# Substitutions in a nanobody directed at an ANTAR domain-containing protein

The starting design is a nanobody of 125 residues, modelled with all three complementarity-determining regions (CDRs) against an ANTAR domain-containing protein from Amycolatopsis thailandensis. All structures and changes in binding come from a computational model that predicts and scores interfaces, and none is measured.

Target sequence, possibly one domain of the protein: MHRPDPSGLIEQAKGMIMLMCTCDAEQAFAALREVSRHTQVTLHDVADVIVASGTRTVLTTVDEDTARRIRREVRLRIFGAFEK

Starting nanobody: QVQLQESGGGLVQAGGSLRLSCAASGRTSSGYVVGWFRQAPGKEREFVAAIILGNGKIKYVDSVKGRFTISRDNSKNTVYLEMNSLKPEDTAVYYCGAAPLGIPRFTQPENVTYWGQGTQVTVSS

The two are predicted to dock like this:
Amino acid sequence: MHRPDPSGLIEQAKGMIMLMCTCDAEQAFAALREVSRHTQVTLHDVADVIVASGTRTVLTTVDEDTARRIRREVRLRIFGAFEK
Amino acid sequence: QVQLQESGGGLVQAGGSLRLSCAASGRTSSGYVVGWFRQAPGKEREFVAAIILGNGKIKYVDSVKGRFTISRDNSKNTVYLEMNSLKPEDTAVYYCGAAPLGIPRFTQPENVTYWGQGTQVTVSS
Repeated sequence: MHRPDPSGLIEQAKGMIMLMCTCDAEQAFAALREVSRHTQVTLHDVADVIVASGTRTVLTTVDEDTARRIRREVRLRIFGAFEK
Repeated sequence: QVQLQESGGGLVQAGGSLRLSCAASGRTSSGYVVGWFRQAPGKEREFVAAIILGNGKIKYVDSVKGRFTISRDNSKNTVYLEMNSLKPEDTAVYYCGAAPLGIPRFTQPENVTYWGQGTQVTVSS
């Protein structure tokens, strides 16, 4: 399986977040950075998880526990504004 | 950075109505949550209502549901709180708050990034 270069993967993940939250590129990138910071995973690997989840591709850079943590954090950052 | 300015507070009899406005200046965008909190004397600041600017998704605290309506006018960078059927227990200083998406749990005041100065709402019996 071939995945995009690092910058292309981040742009794909930004685009997916922009669609999901109806937000601009600056806000989407800020969300990616916060997920990266909270999970202690590089921005590139966070983007890889997001894109892989949306395209159902096989992850090659992180284990499943890490991917699960990233997906949970993304859900909280994108959809969790009104969570308790 | 974002500055928020509330207006529309005042004195009203129970059963009456008021409309609060929150005008935002600075860098707000579709990726912000904007909402209202209130603080009565001797009590903690509590969540009232919020709206996500980009998609219009809304949340209310249960005690105001059916009586208060939050809305937005993105062309004016303004969020409104229309308060109907007001009760004496609605008396409080009402604060506008804002945060970018990416910070969860906006209903918790500690997760709000920007605050307005507050506007007093007093409901007499």

Numbering is sequential along each chain and follows no antibody scheme. The nanobody's Val33 in CDR1 and Ala50, Ile52, Lys57 and Lys59 in CDR2 gather around Phe82 in the target's C-terminal tail. Also in CDR1, Ser30 hydrogen-bonds to the backbone of target Thr22. In CDR3, Leu101 rests against target Cys21, Gly102 hydrogen-bonds to target Arg77, and Pro104 lies on target Leu76, while Arg105 and Phe106 pair their backbones with the tail.

## Serine in place of Arg105

The first candidate, with serine in place of Arg105 in CDR3, ranks lower than the starting design. The arginine makes backbone hydrogen bonds with target Gly80 and Ala81, lies along Glu83 and Lys84, and bonds to the Lys84 backbone. Shortening it may leave the tail without enough support in this design, although the candidate cannot be placed reliably enough to tell.

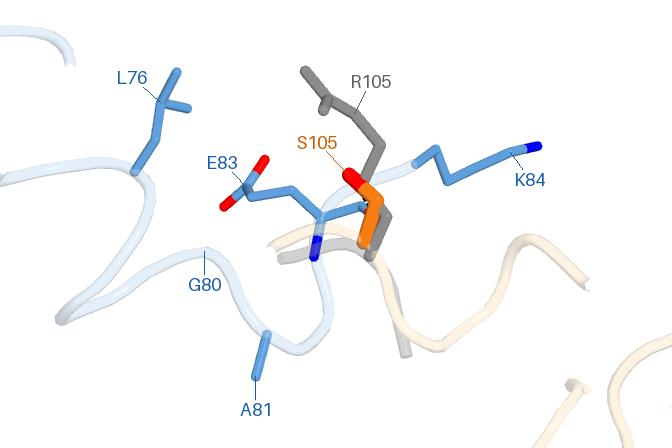
Serine (orange) in place of Arg105 (gray), with target Leu76, Gly80, Ala81, Glu83 and Lys84 in blue. These views use one predicted model apiece and draw its polar contacts as dashes; the discussion ignores those that don't recur across predictions.

## Arginine in place of Lys57

Arginine in place of Lys57 in CDR2 leaves predicted affinity essentially unchanged. Both long, positively charged side chains lie against target Phe82 and appear to serve equally well. The starting design remains the current lead.

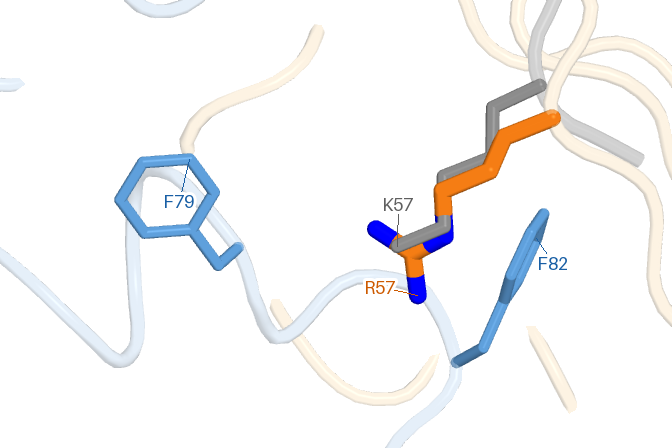
Arginine in place of Lys57, with target Phe79 and Phe82.

## Valine in place of Ala50

With valine in place of Ala50 in CDR2, the candidate is inferior by the score. Alanine meets target Phe82 with a single methyl group. A branched side chain may crowd the ring, but there is no dependable model of the complex to confirm this.

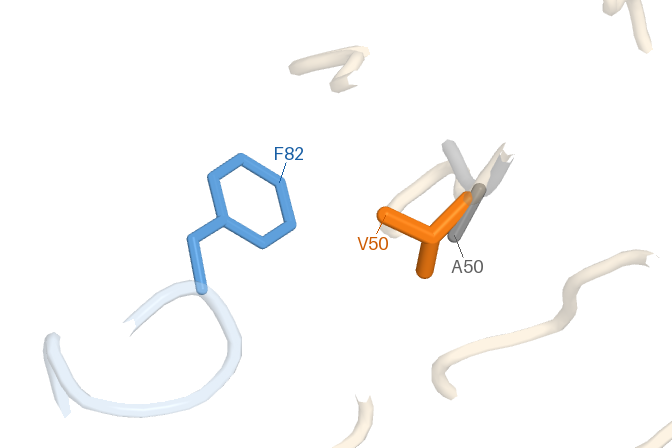
Valine in place of Ala50, with target Phe82.

## Phenylalanine in place of Lys57

Phenylalanine in place of Lys57 decreases predicted affinity. Two aromatic rings can stack, yet exchanging the lysine beside target Phe82 leaves the nanobody's position uncertain. Since arginine is tolerated, flexibility or positive charge may matter here.

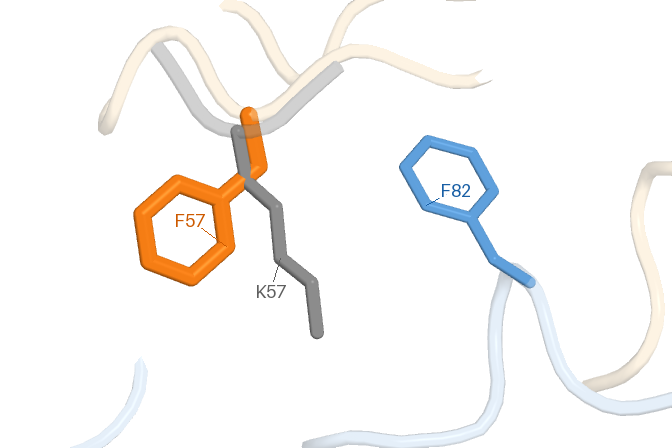
Phenylalanine in place of Lys57, with target Phe82.

## Tyrosine in place of Pro104

The candidate carrying tyrosine in place of Pro104 ranks lower. Proline contacts target Leu76 and restricts the CDR3 backbone, so a bulky residue without that restraint could alter the loop. Tyrosine's own contacts cannot be assigned with confidence.

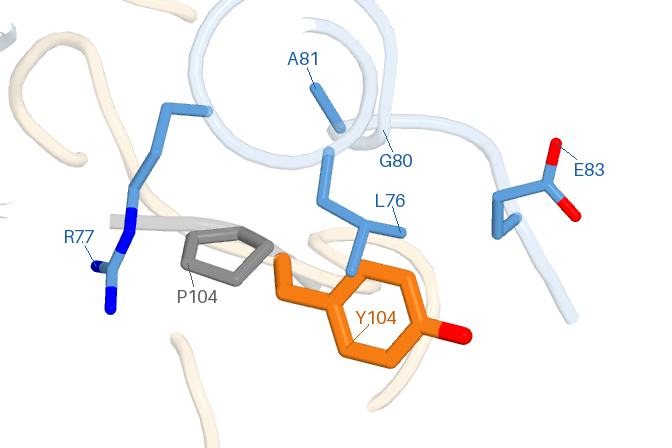
Tyrosine in place of Pro104, with target Leu76, Arg77, Gly80, Ala81 and Glu83.

## Isoleucine in place of Gly31

With isoleucine in place of Gly31 in CDR1, predicted affinity increases greatly. Glycine only grazes target Cys23 and Gln27, whereas the isoleucine backbone hydrogen-bonds to Gln27. Nearby, the nanobody's Ser29 gains a backbone hydrogen bond to target Gln27, its Leu101 reaches the same residue, and its Tyr32 settles against target Cys21. The bonds from Ser30 to target Thr22 and from Arg105 to target Ala81 are lost.

Changes this widespread suggest that replacing flexible glycine reseats CDR1 on the target. This candidate becomes the current lead.

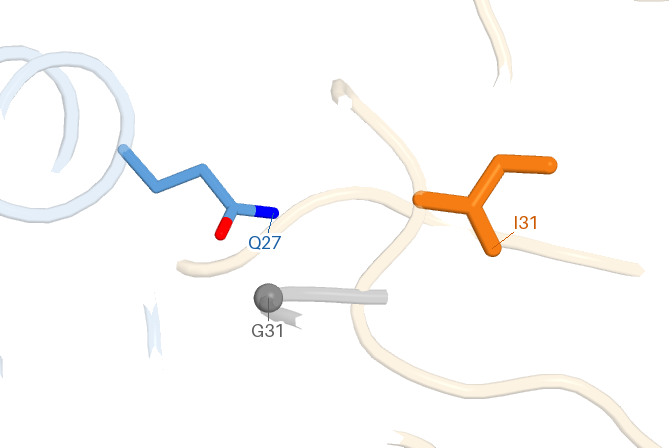
Isoleucine in place of Gly31, with target Gln27 and the old nanobody laid onto the new pose.

## Serine in place of Ile103

Serine in place of Ile103 in CDR3 is superior by the score. Isoleucine has only marginal contact with target Arg77 and Ala81, and serine merely brushes Arg77, while the nanobody's Arg105 gains contact with target Leu76. Removing a hydrophobic group that contributes little packing may help, although the contacts give no firm explanation. The serine joins Ile31 in the current lead.

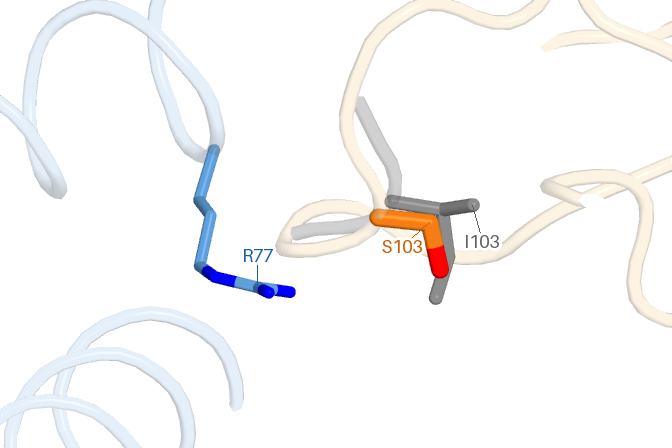
Serine in place of Ile103, with target Arg77.

## Tyrosine in place of Thr107

A candidate with tyrosine in place of Thr107 in CDR3 ranks about level with the current lead. Threonine scarcely reaches target Ala81 and Glu83, whereas tyrosine lies across Phe82, Glu83 and Lys84 and hydrogen-bonds to the Phe82 backbone. The added contact brings no evident benefit, and the substitution is not adopted at this step.

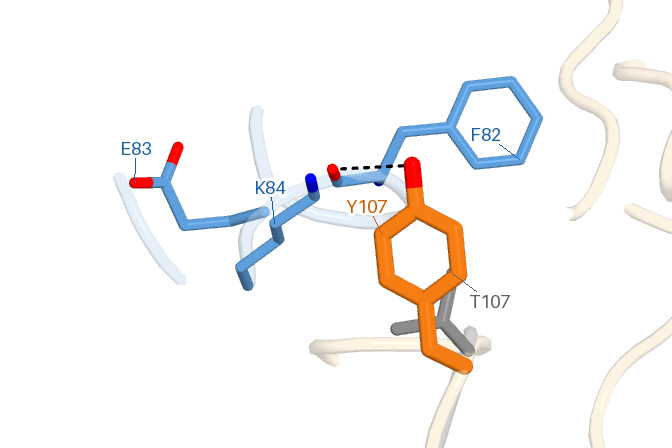
Tyrosine in place of Thr107, with target Phe82, Glu83 and Lys84.

## Leucine in place of Ile52

Leucine in place of Ile52 in CDR2 is roughly equivalent by the score. Either isomer presses against target Phe82. The nanobody's Tyr32 gains a hydrogen bond to the backbone of target Cys21 as its Val33 loses contact with Phe82, changes that may offset each other. The current lead stands.

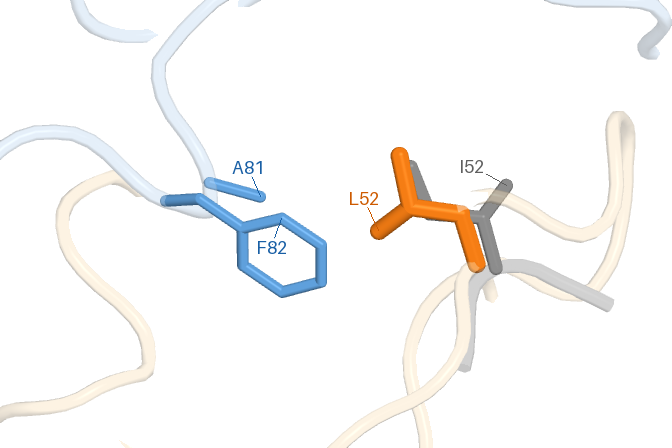
Leucine in place of Ile52, with target Ala81 and Phe82.

## Lysine in place of Ala50

With lysine in place of Ala50, predicted affinity decreases sharply. Lysine keeps alanine's contact with target Phe82 and adds a hydrogen bond to its backbone. However, the nanobody's Val33 and Lys59 both part from Phe82, and its Arg105 loses the backbone bond with target Gly80. Together with the valine result, this suggests that position 50 must stay small for the ring to sit among its other partners.

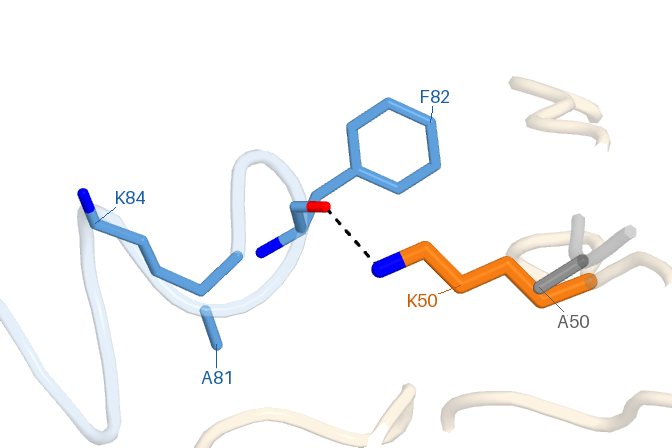
Lysine in place of Ala50, with target Ala81, Phe82 and Lys84.

## Glutamine in place of Gly54

Glutamine in place of Gly54 in CDR2 ranks lower than the current lead. It rests against target Thr22, which glycine hardly reaches, so the contacts do not explain the result. The loop may depend on glycine's backbone freedom.

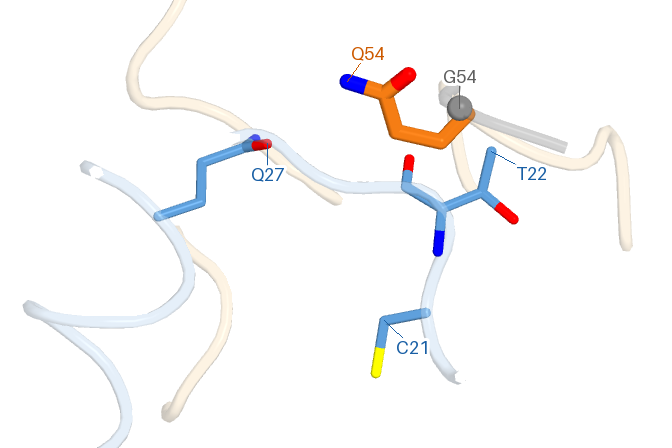
Glutamine in place of Gly54, with target Cys21, Thr22 and Gln27.

## Valine in place of Leu101

The candidate with valine in place of Leu101 in CDR3 is far inferior by the score. In the current lead, leucine spans a largely nonpolar patch formed by target Cys21, Cys23, Ala31 and Ile78. Valine retains Cys21 and Ala31 and touches Gln27, but gives up Cys23 and Ile78, and the nanobody's Arg105 leaves target Leu76. Both residues are hydrophobic, so the patch probably requires leucine's longer reach.

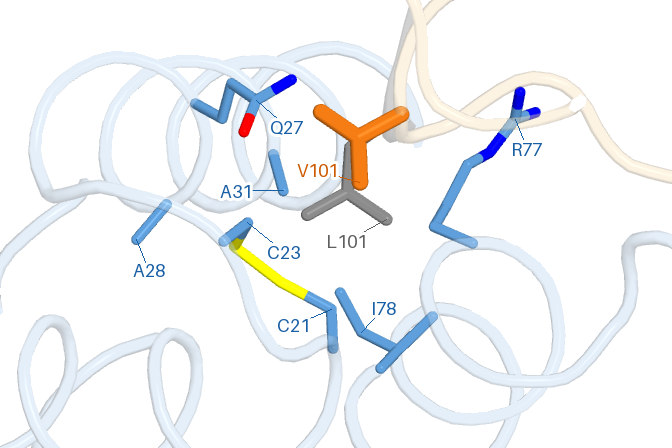
Valine in place of Leu101, with target residues including Cys21, Cys23, Gln27, Ala31 and Ile78.

## Arginine in place of Lys57, alongside Ile31 and Ser103

Arginine in place of Lys57, now in a nanobody carrying Ile31 and Ser103, again leaves predicted affinity about the same. It preserves lysine's contact with target Phe82, although the nanobody's Val33 loses its own. Lysine is retained.

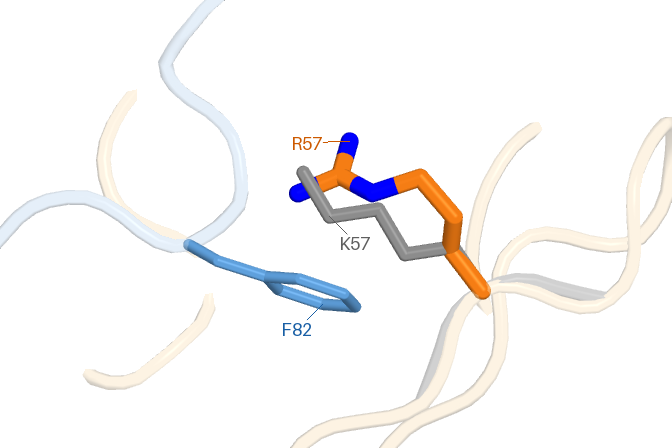
Arginine in place of Lys57, with target Phe82.

## Phenylalanine in place of Ser103

With phenylalanine in place of Ser103, the candidate ranks much like the current lead. Where serine skims target Arg77, the ring reaches target Glu34, and the nanobody's Pro104 gains contact with target Gly80. Serine stays, but its advantage over isoleucine is unlikely to reflect size or polarity alone. Isoleucine's branching next to the backbone may be what suits this position poorly.

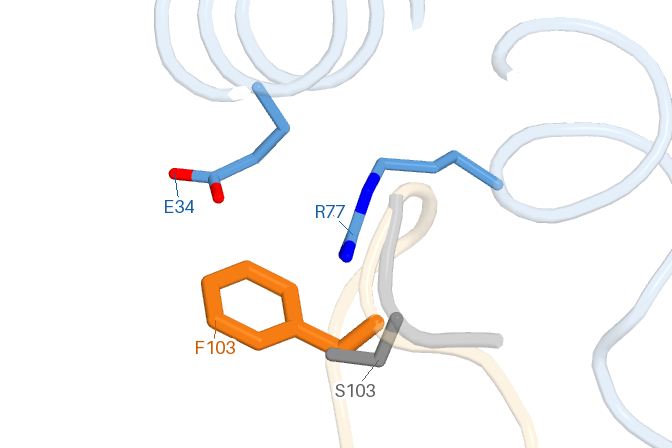
Phenylalanine in place of Ser103, with target Glu34 and Arg77.

## Leucine in place of Ile52, serine in place of Arg105 and tyrosine in place of Thr107

Combining leucine in place of Ile52, serine in place of Arg105 and tyrosine in place of Thr107 increases predicted affinity. Leucine maintains contact with target Phe82, and tyrosine covers target Phe82, Glu83 and Lys84, a stretch that threonine hardly engages. Serine gives up arginine's packing against target Leu76 and Lys84 and its backbone bond with Gly80. In return, it hydrogen-bonds to the backbone of target Glu83 and removes a positive charge close to target Arg72. The nanobody's Val33 and Pro104 lose contact with target Phe82 and Leu76, respectively.

Individually, leucine and tyrosine are neutral, and serine is inferior in the starting design. Tyrosine may take over support of the tail while serine relieves charge repulsion, but no single substitution can be credited. All three enter the current lead.

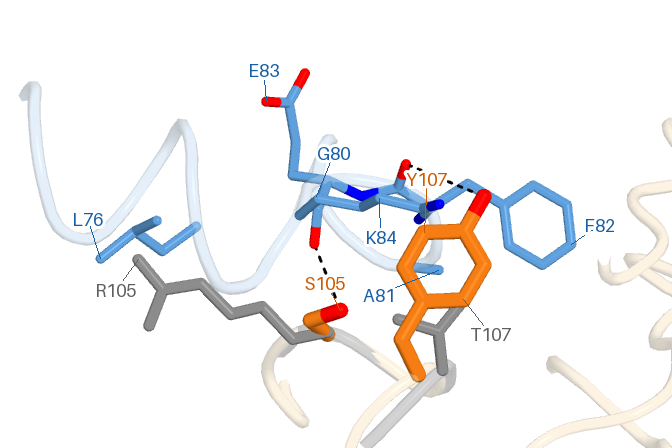
Serine in place of Arg105 and tyrosine in place of Thr107, with target Leu76 and Gly80 through Lys84.

## Asparagine in place of Ile31, arginine in place of Ile51 and isoleucine in place of Tyr107

A candidate with asparagine in place of Ile31, arginine in place of Ile51 and isoleucine in place of Tyr107 ranks far lower. In the current lead, Ile31 bonds to target Gln27, Ile51 in CDR2 lies at the fringe of target Phe82, and Tyr107 covers the tail. No trustworthy arrangement emerges for the new complex, and the decline cannot be divided among the substitutions. None is kept.

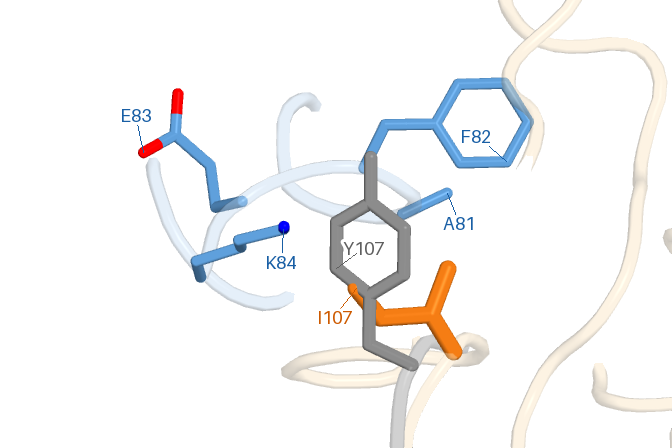
Isoleucine in place of Tyr107, with the variant laid onto the earlier design's pose beside target Ala81 through Lys84.

## The final design

The best design overall carries isoleucine in place of Gly31, leucine in place of Ile52, serine in place of both Ile103 and Arg105, and tyrosine in place of Thr107. It ranks far higher than the starting design, and its interface is predicted with confidence.

Final nanobody: QVQLQESGGGLVQAGGSLRLSCAASGRTSSIYVVGWFRQAPGKEREFVAAILLGNGKIKYVDSVKGRFTISRDNSKNTVYLEMNSLKPEDTAVYYCGAAPLGSPSFYQPENVTYWGQGTQVTVSS

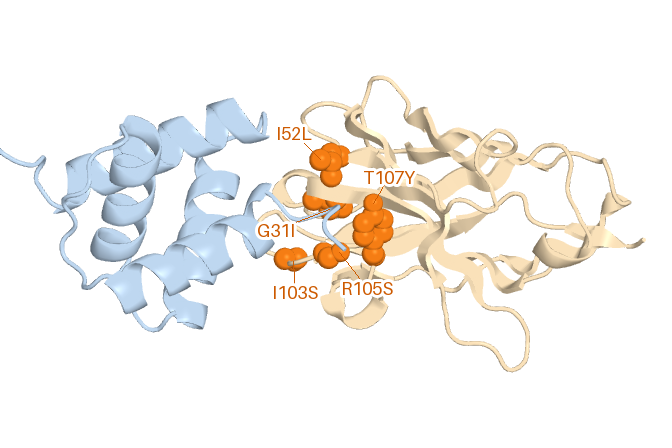
The final complex, with the target in pale blue, the nanobody in pale orange and the side chains that differ from the start as orange spheres.

## What the predictions favor

The predictions favor a binder that surrounds target Phe82 without crowding it, using a small alanine at position 50, leucine or isoleucine at 52, lysine or arginine at 57, and the lysine at 59, which is never varied. At the patch around target Cys21 and Ile78, they favor the reach of leucine at binder position 101. In CDR1 they favor isoleucine at 31, with the backbones of positions 29 and 31 bonding to target Gln27 and Tyr32 resting on target Cys21.

In CDR3, the backbones of Gly102 and Phe106 hold target Arg77 and Ala81, proline is preferred at 104, and either serine or phenylalanine suits 103. Serine at 105 and tyrosine at 107 are favored in combination, alongside leucine at 52.

The changes to avoid, by the same predictions, are enlarging binder Ala50, shortening Leu101, placing aromatic rings at 57 or 104, putting glutamine at 54, and shortening Arg105 on its own. Extra contact alone does not ensure higher predicted affinity, so each side chain is best judged together with its effect on its neighbors.